Tuning a nanobody against a DUF3305 domain-containing protein

The target was a DUF3305 domain-containing protein from Oceanospirillaceae, or possibly one domain of it: MDLQKTADVWPMQVALLAETVEVNGWESLRWKIKELRPDQLMESGYTDVALELHKDERTAYRFNLNSKQPHLFVLCQEDELGEELTPVHITASQDDAASFMDGEHQLIELPMPAAVQCWIDVYLGVHGELIDEGKKKKKGRGRSSGR

The starting binder was this nanobody: EVQLVESGGGLVQAGDSLRLSCTASGRISLSSATAWFRQAPGKEREFVSVIRLFNGKTDYADSVRGRFSISADSAKNTVYLQMNSLKPEDTAVYYCAVGYSSGGGRLYQASGYYHWGQGTQVTVSS

Here is the predicted structure of the unmutated complex.
């Protein structure tokens, strides 16, 4: 494991679970998060992702933490055959997650672990709240650091 | 959206070295992979090298292995391709691209990448 947890990066491992469901006699797959590990002790069946915090998303983090059930958002991509789903991004920002909803990705939500909630709350305390004034927010993945 | 700008291309002699840079206009996630592809006239875009930002792991096309080296400087949002012992066969437009670190085999195909630079010309004369 080469990447270490910091004040704004938390390496995580995600495993997905596919369930076969039947609707009107047809089988289809439904995907869920099997496990999110905020540590890095697992090997097989897990995908490495980095939960990153960015200053231009602070308003979105506060909105999430103020909800009744804070969530993490895992963005996933299907393989070419549609038989497997791979996590490609994890974020605490609904705005960031929304930038992936263009028909190429699936979004899976899960309850945010208490330790992650605390970690984000500390970040917001250090950097203050972003007030959305006149600056355009960037889209999710590949987003520039903004002011 | 992130914009990628390649630089460092040019005209060189066989046996020379060049260093290409790819700089992003914004941040590139640590869950990303950054790659170089190249396209010679009349040919399809082909994989050259990839670096997975999560763990720094790299890979190379067989035709460049041992001669080219990919590296990243996350603080500068920049990825480099050091090209040594250049051959006329290396003549191409070189493109920088960003995809997902978890992309597996798709990282070796252009279809696995969602952000692309405009390219920089490398010409190697004999």

The site lay mostly on the target's strands, where nonpolar V9, V49, A50 and V88 mixed with polar E52, Q77 and H89. Target loops added L3, H54, F100 and the acidic pair D56 and E57. Residues are numbered sequentially along each chain, without an antibody numbering scheme. Nothing here was measured; every structure and outcome is a prediction.

The first candidate combined R27E in CDR1, F54V in CDR2 and Y100S in CDR3. R27 had formed a salt bridge with target D56, F54 had rested on a patch around target V49, and Y100 had lain against target Q77, V88 and F100. Predicted affinity fell sharply, and no reliable binding pose emerged. The charge reversal and the loss of either ring were all plausible causes.

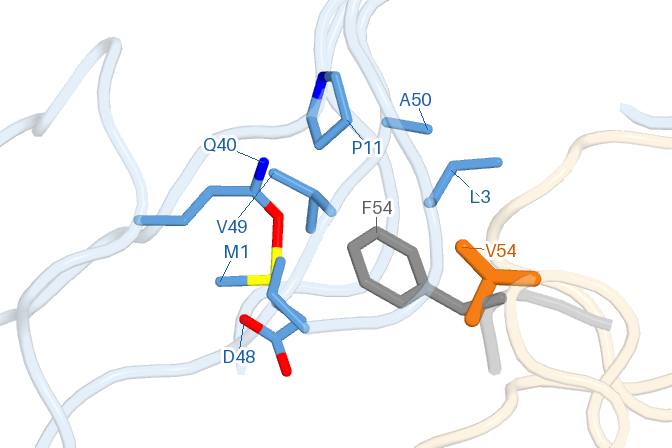
F54V is overlaid on the earlier pose near target L3, V49 and A50, with the old side chain gray, the new one orange and target residues blue. In every panel, a dashed line is a polar contact in that particular model; some don't hold up in repeat predictions, and the text doesn't count them.

Next came S102V, at a CDR3 serine that hydrogen-bonded to the backbone of target P87. It was predicted to be very damaging, leaving the nanobody's placement uncertain. Valine has no hydroxyl, and its branched shape may also have fitted poorly so near the target's backbone.

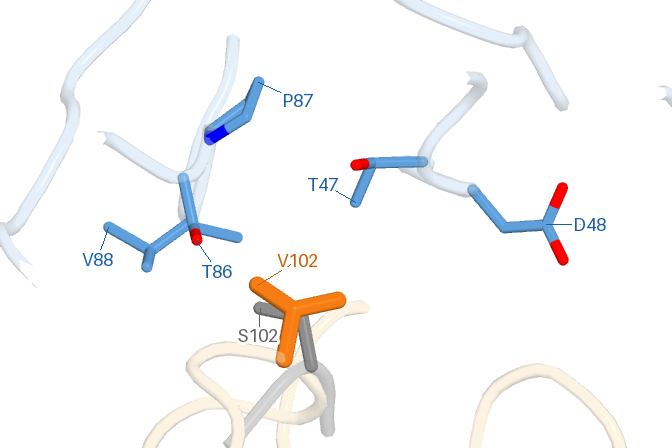
S102V is shown with target T86, P87 and V88.

L30F enlarged a CDR1 leucine that nestled against target L3, V9 and E52. This candidate badly underperformed in silico. It yielded no trustworthy complex to inspect, but the ring may have been too bulky for the space.

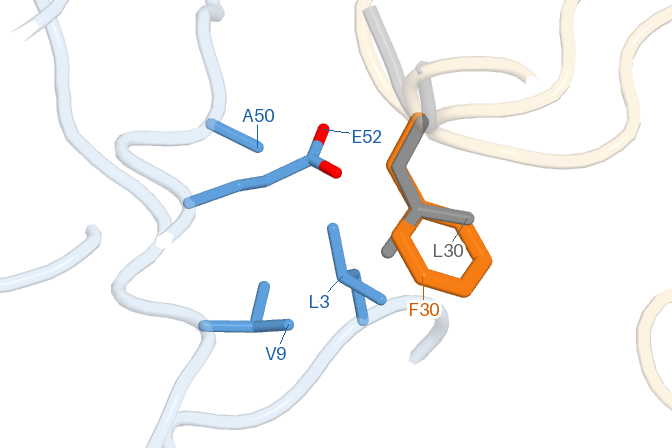
L30F is shown with target L3, V9, A50 and E52.

S32Y replaced a CDR1 serine with no steady target contact. Predicted affinity rose, and this became the working design. The tyrosine made no steady contact either, but binder S31 traded its hydrogen bond with target A50 for bonds with V88 and H89, and binder L30 exchanged target L3 for A50. The benefit was probably indirect, perhaps through the way the loop sat.

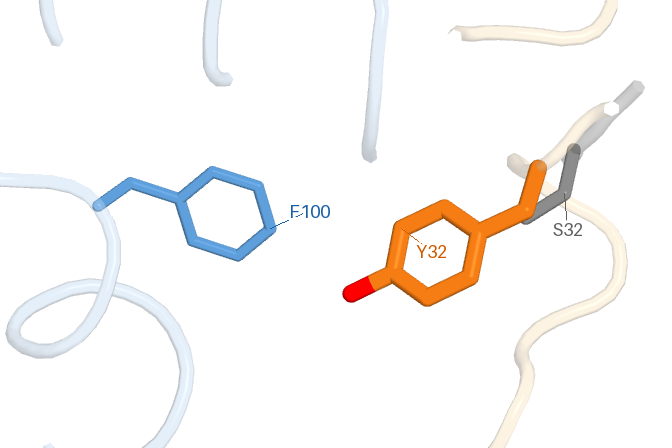
S32Y is shown with target F100.

L30V shortened the leucine, which now touched target V9, A50 and E52. The substitution was expected to reduce affinity. Valine kept the backbone hydrogen bond to target E52 and picked up L3, but lost V9 and A50, suggesting that leucine's reach mattered.

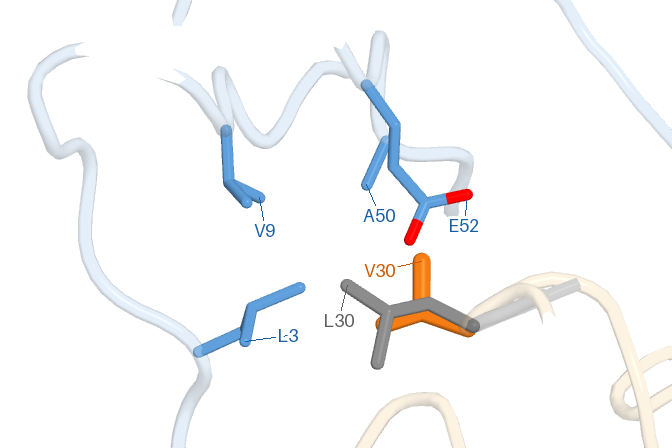
L30V is shown with target L3, V9, A50 and E52.

Another candidate joined L30K, Y100G and R106E. L30 occupied the same patch, Y100 lay on target V88 and hydrogen-bonded to H105, and R106 in CDR3 only grazed target D79. Predicted affinity dropped steeply, with no dependable pose. Putting a charge on a largely nonpolar patch and removing an aromatic ring could each have contributed, as could the charge reversal.

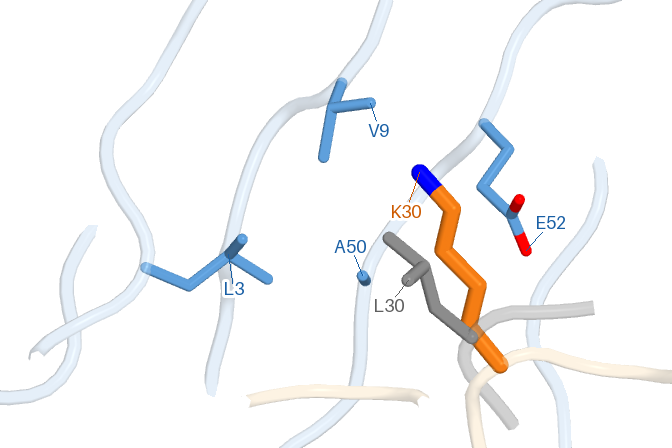
L30K is overlaid on the earlier pose beside target L3, V9, A50 and E52.

S31N, F54P and R106I were then tried together. S31 had hydrogen-bonded to target V88 and H89, F54 had covered target L3, D48, V49 and A50, and R106 was peripheral. The candidate underperformed the working design in silico. N31 hydrogen-bonded to target A50 and H89, but P54 merely brushed target L3, I106 found no steady partner, and binder Y114 lost its packing against target Q77. Losing the phenylalanine's broad contact seemed the likeliest cause.

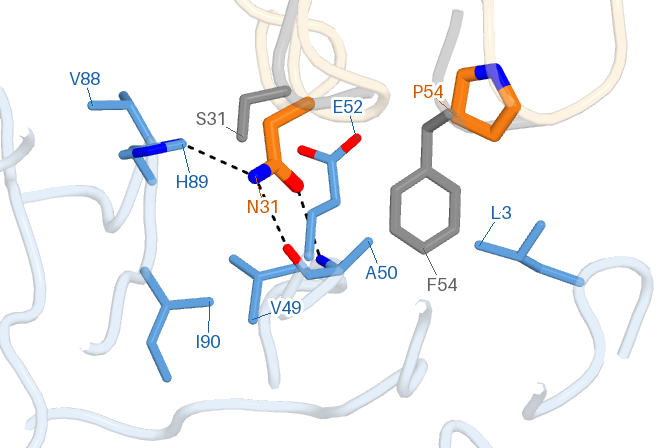
S31N and F54P are shown with target L3, V49, A50 and H89.

The next candidate altered CDR3 with Y100F, G103L and Y114F. Y100 had hydrogen-bonded to target H105 and Y114 to target Q77, while G103 had no steady contact. The set was expected to enhance affinity, and all three substitutions entered the working design.

Both hydrogen bonds disappeared, but binder F100 settled against target L75, V88, H89 and F100. L103 reached target Q77 and V88, F114 met target F100, and binder R106 hydrogen-bonded to the backbone of target E78. More nonpolar packing probably suited this surface, though no single substitution could be credited.

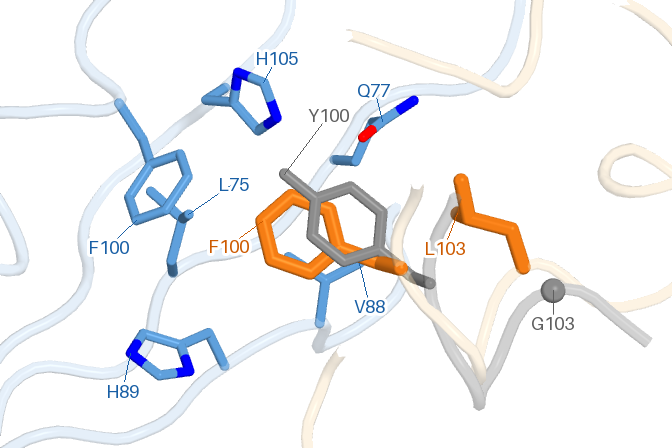
Y100F and G103L are shown with target L75, Q77, V88, H89, F100 and H105.

R27H replaced an arginine that now leaned on target H54 and formed salt bridges with D56, E57 and D96. It was predicted to be severely damaging, and the complex could not be modelled with confidence. Histidine, shorter and mostly neutral, was probably a poor partner for that acidic cluster.

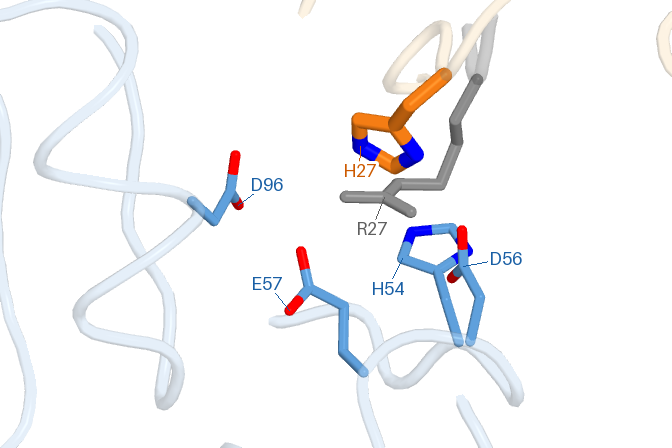
R27H is overlaid on the earlier pose beside target H54, D56, E57 and D96.

I28V trimmed a CDR1 residue that only skimmed target E52. It was predicted to be tolerated, with essentially no change, and was not kept. Valine lightly touched target E52 and H54, while binder F54 gained contact with target Q40. The missing methyl group apparently mattered little.

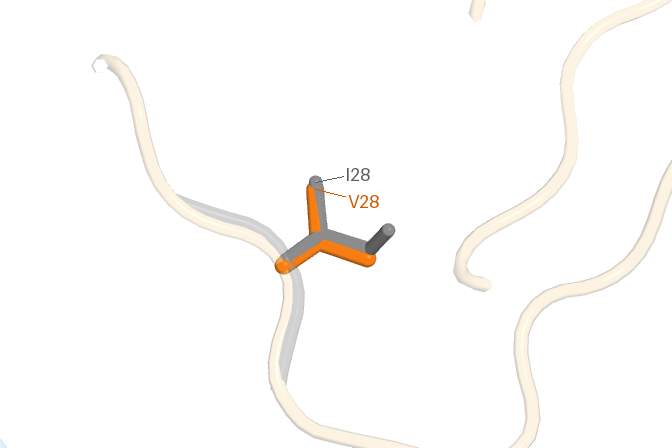
I28V is shown with no target residue close enough to be drawn.

R27S and S102M together changed the arginine at the acidic cluster and the serine bonded to target P87. Predicted affinity fell a long way, and no convincing pose remained. Serine lacks the charge and methionine the hydroxyl, so either could have been responsible.

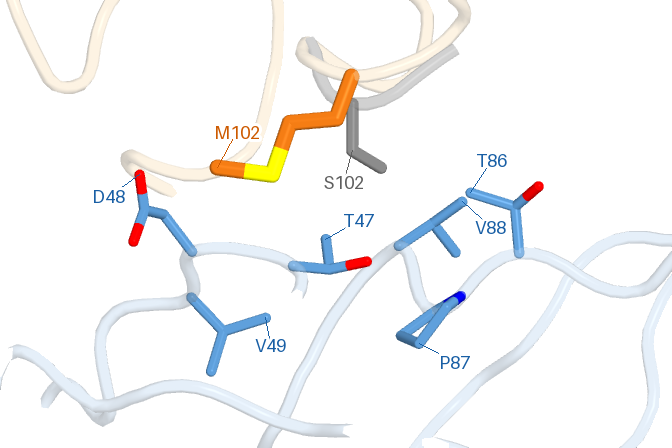
S102M is overlaid on the earlier pose near target T86, P87 and V88.

R27G removed the side chain that bridged to target D56, E57 and D96. This was expected to hurt greatly, and the binding geometry was again unresolved. As with histidine, the loss of a long, positive side chain was the simplest explanation.

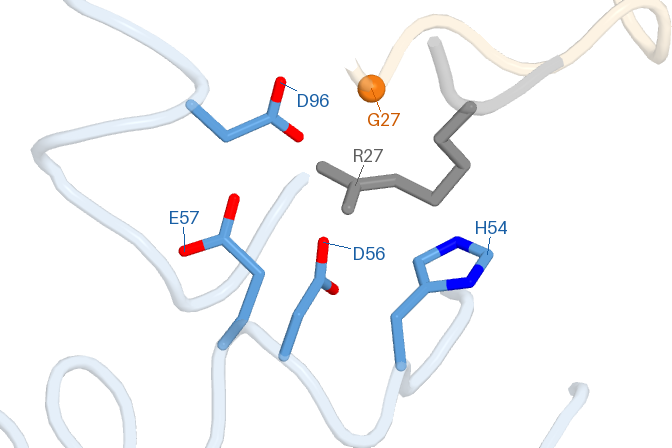
R27G is overlaid on the earlier pose beside target H54, D56, E57 and D96.

S29T and S31N changed two CDR1 serines, which hydrogen-bonded to target E52 and H89 respectively. The pair outperformed the working design in silico and was carried forward. T29 kept its bond and added packing against target H89. N31 also kept its bond, added one to the backbone of target A50, and lay against V49 and A50. Binder L30 regained target L3. Slightly larger polar residues seemed to fill the space better, which also suggested that S31N had not caused the earlier decline.

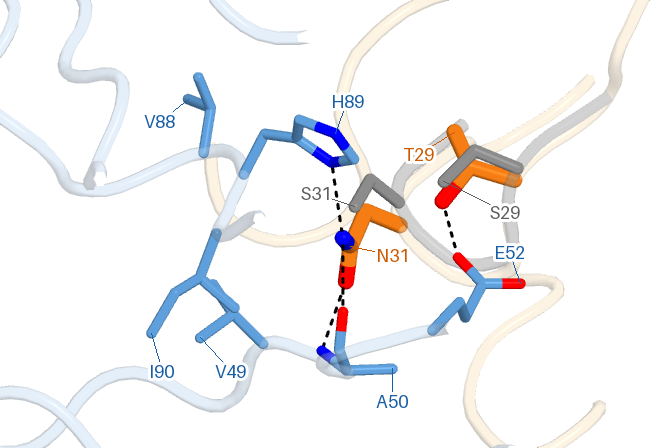
S29T and S31N are shown with target V49, A50, E52 and H89.

N31P, Y32N and F100M followed. N31 held the bonds just described, Y32 had only marginal contact with target F100, and binder F100 rested on target V88 and F100. The combination was predicted to be highly damaging and gave no credible pose. Proline cannot donate hydrogen bonds and may have bent the loop, but two aromatic rings were lost as well.

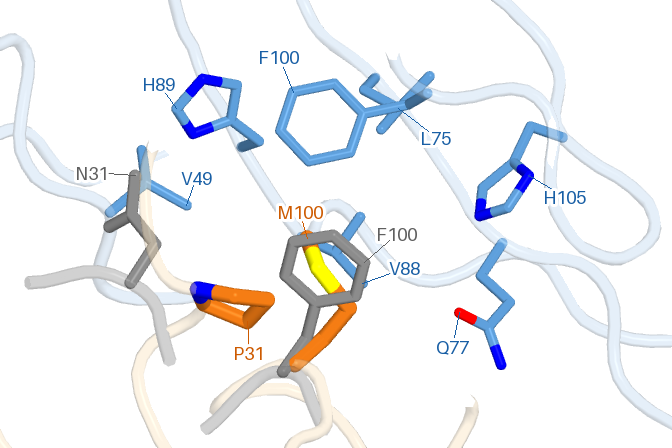
F100M and N31P are overlaid on the earlier pose near target V49, V88, H89 and F100.

L30V, N31L and F54L changed three residues that all touched target A50, with L30 also reaching V9 and the other two V49. Predicted affinity fell heavily, with no reliable placement. Valine had already been unfavorable alone, and losing the asparagine's amide and the phenylalanine's ring probably compounded that.

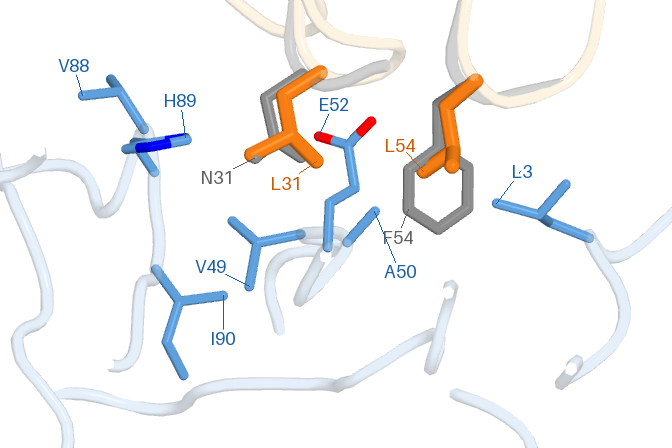
N31L and F54L are overlaid on the earlier pose near target L3, V49, A50 and H89.

The best design overall carried S29T, S31N, S32Y, Y100F, G103L and Y114F, and far outperformed the start in silico, with a confidently modelled interface: EVQLVESGGGLVQAGDSLRLSCTASGRITLNYATAWFRQAPGKEREFVSVIRLFNGKTDYADSVRGRFSISADSAKNTVYLQMNSLKPEDTAVYYCAVGFSSLGGRLYQASGYFHWGQGTQVTVSS

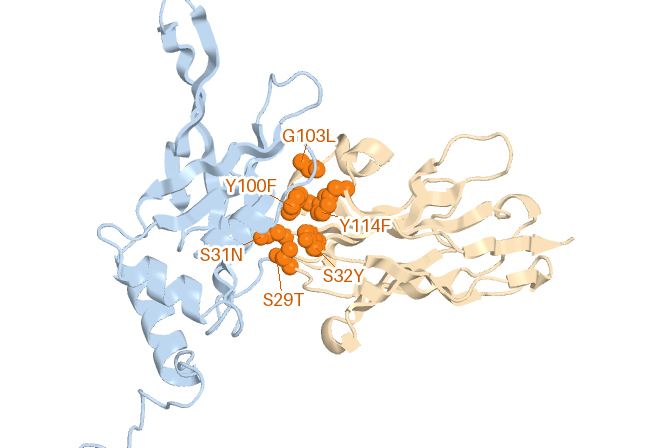
The whole final complex is shown with the target pale blue, the binder pale orange and the side chains that differ from the start as orange spheres.

For this target, the predictions favored a CDR1 with arginine at position 27 facing target D56 and E57, and leucine at 30 against target L3, V9 and A50. Threonine at 29 and asparagine at 31, favored as a pair, supplied hydrogen bonds to target E52, A50 and H89, while tyrosine at 32 seemed to help indirectly. In CDR2, the best design kept phenylalanine at 54 over target V49 and A50, although replacements were only tried alongside other substitutions.

In CDR3, the predictions favored serine at 102 against the backbone of target P87 and, as a group, nonpolar F100, L103 and F114 near target V88 and F100. They argued against removing the charge at binder position 27, swapping leucine at 30 for a shorter or bulkier residue, or giving up the small hydroxyl side chain at 102.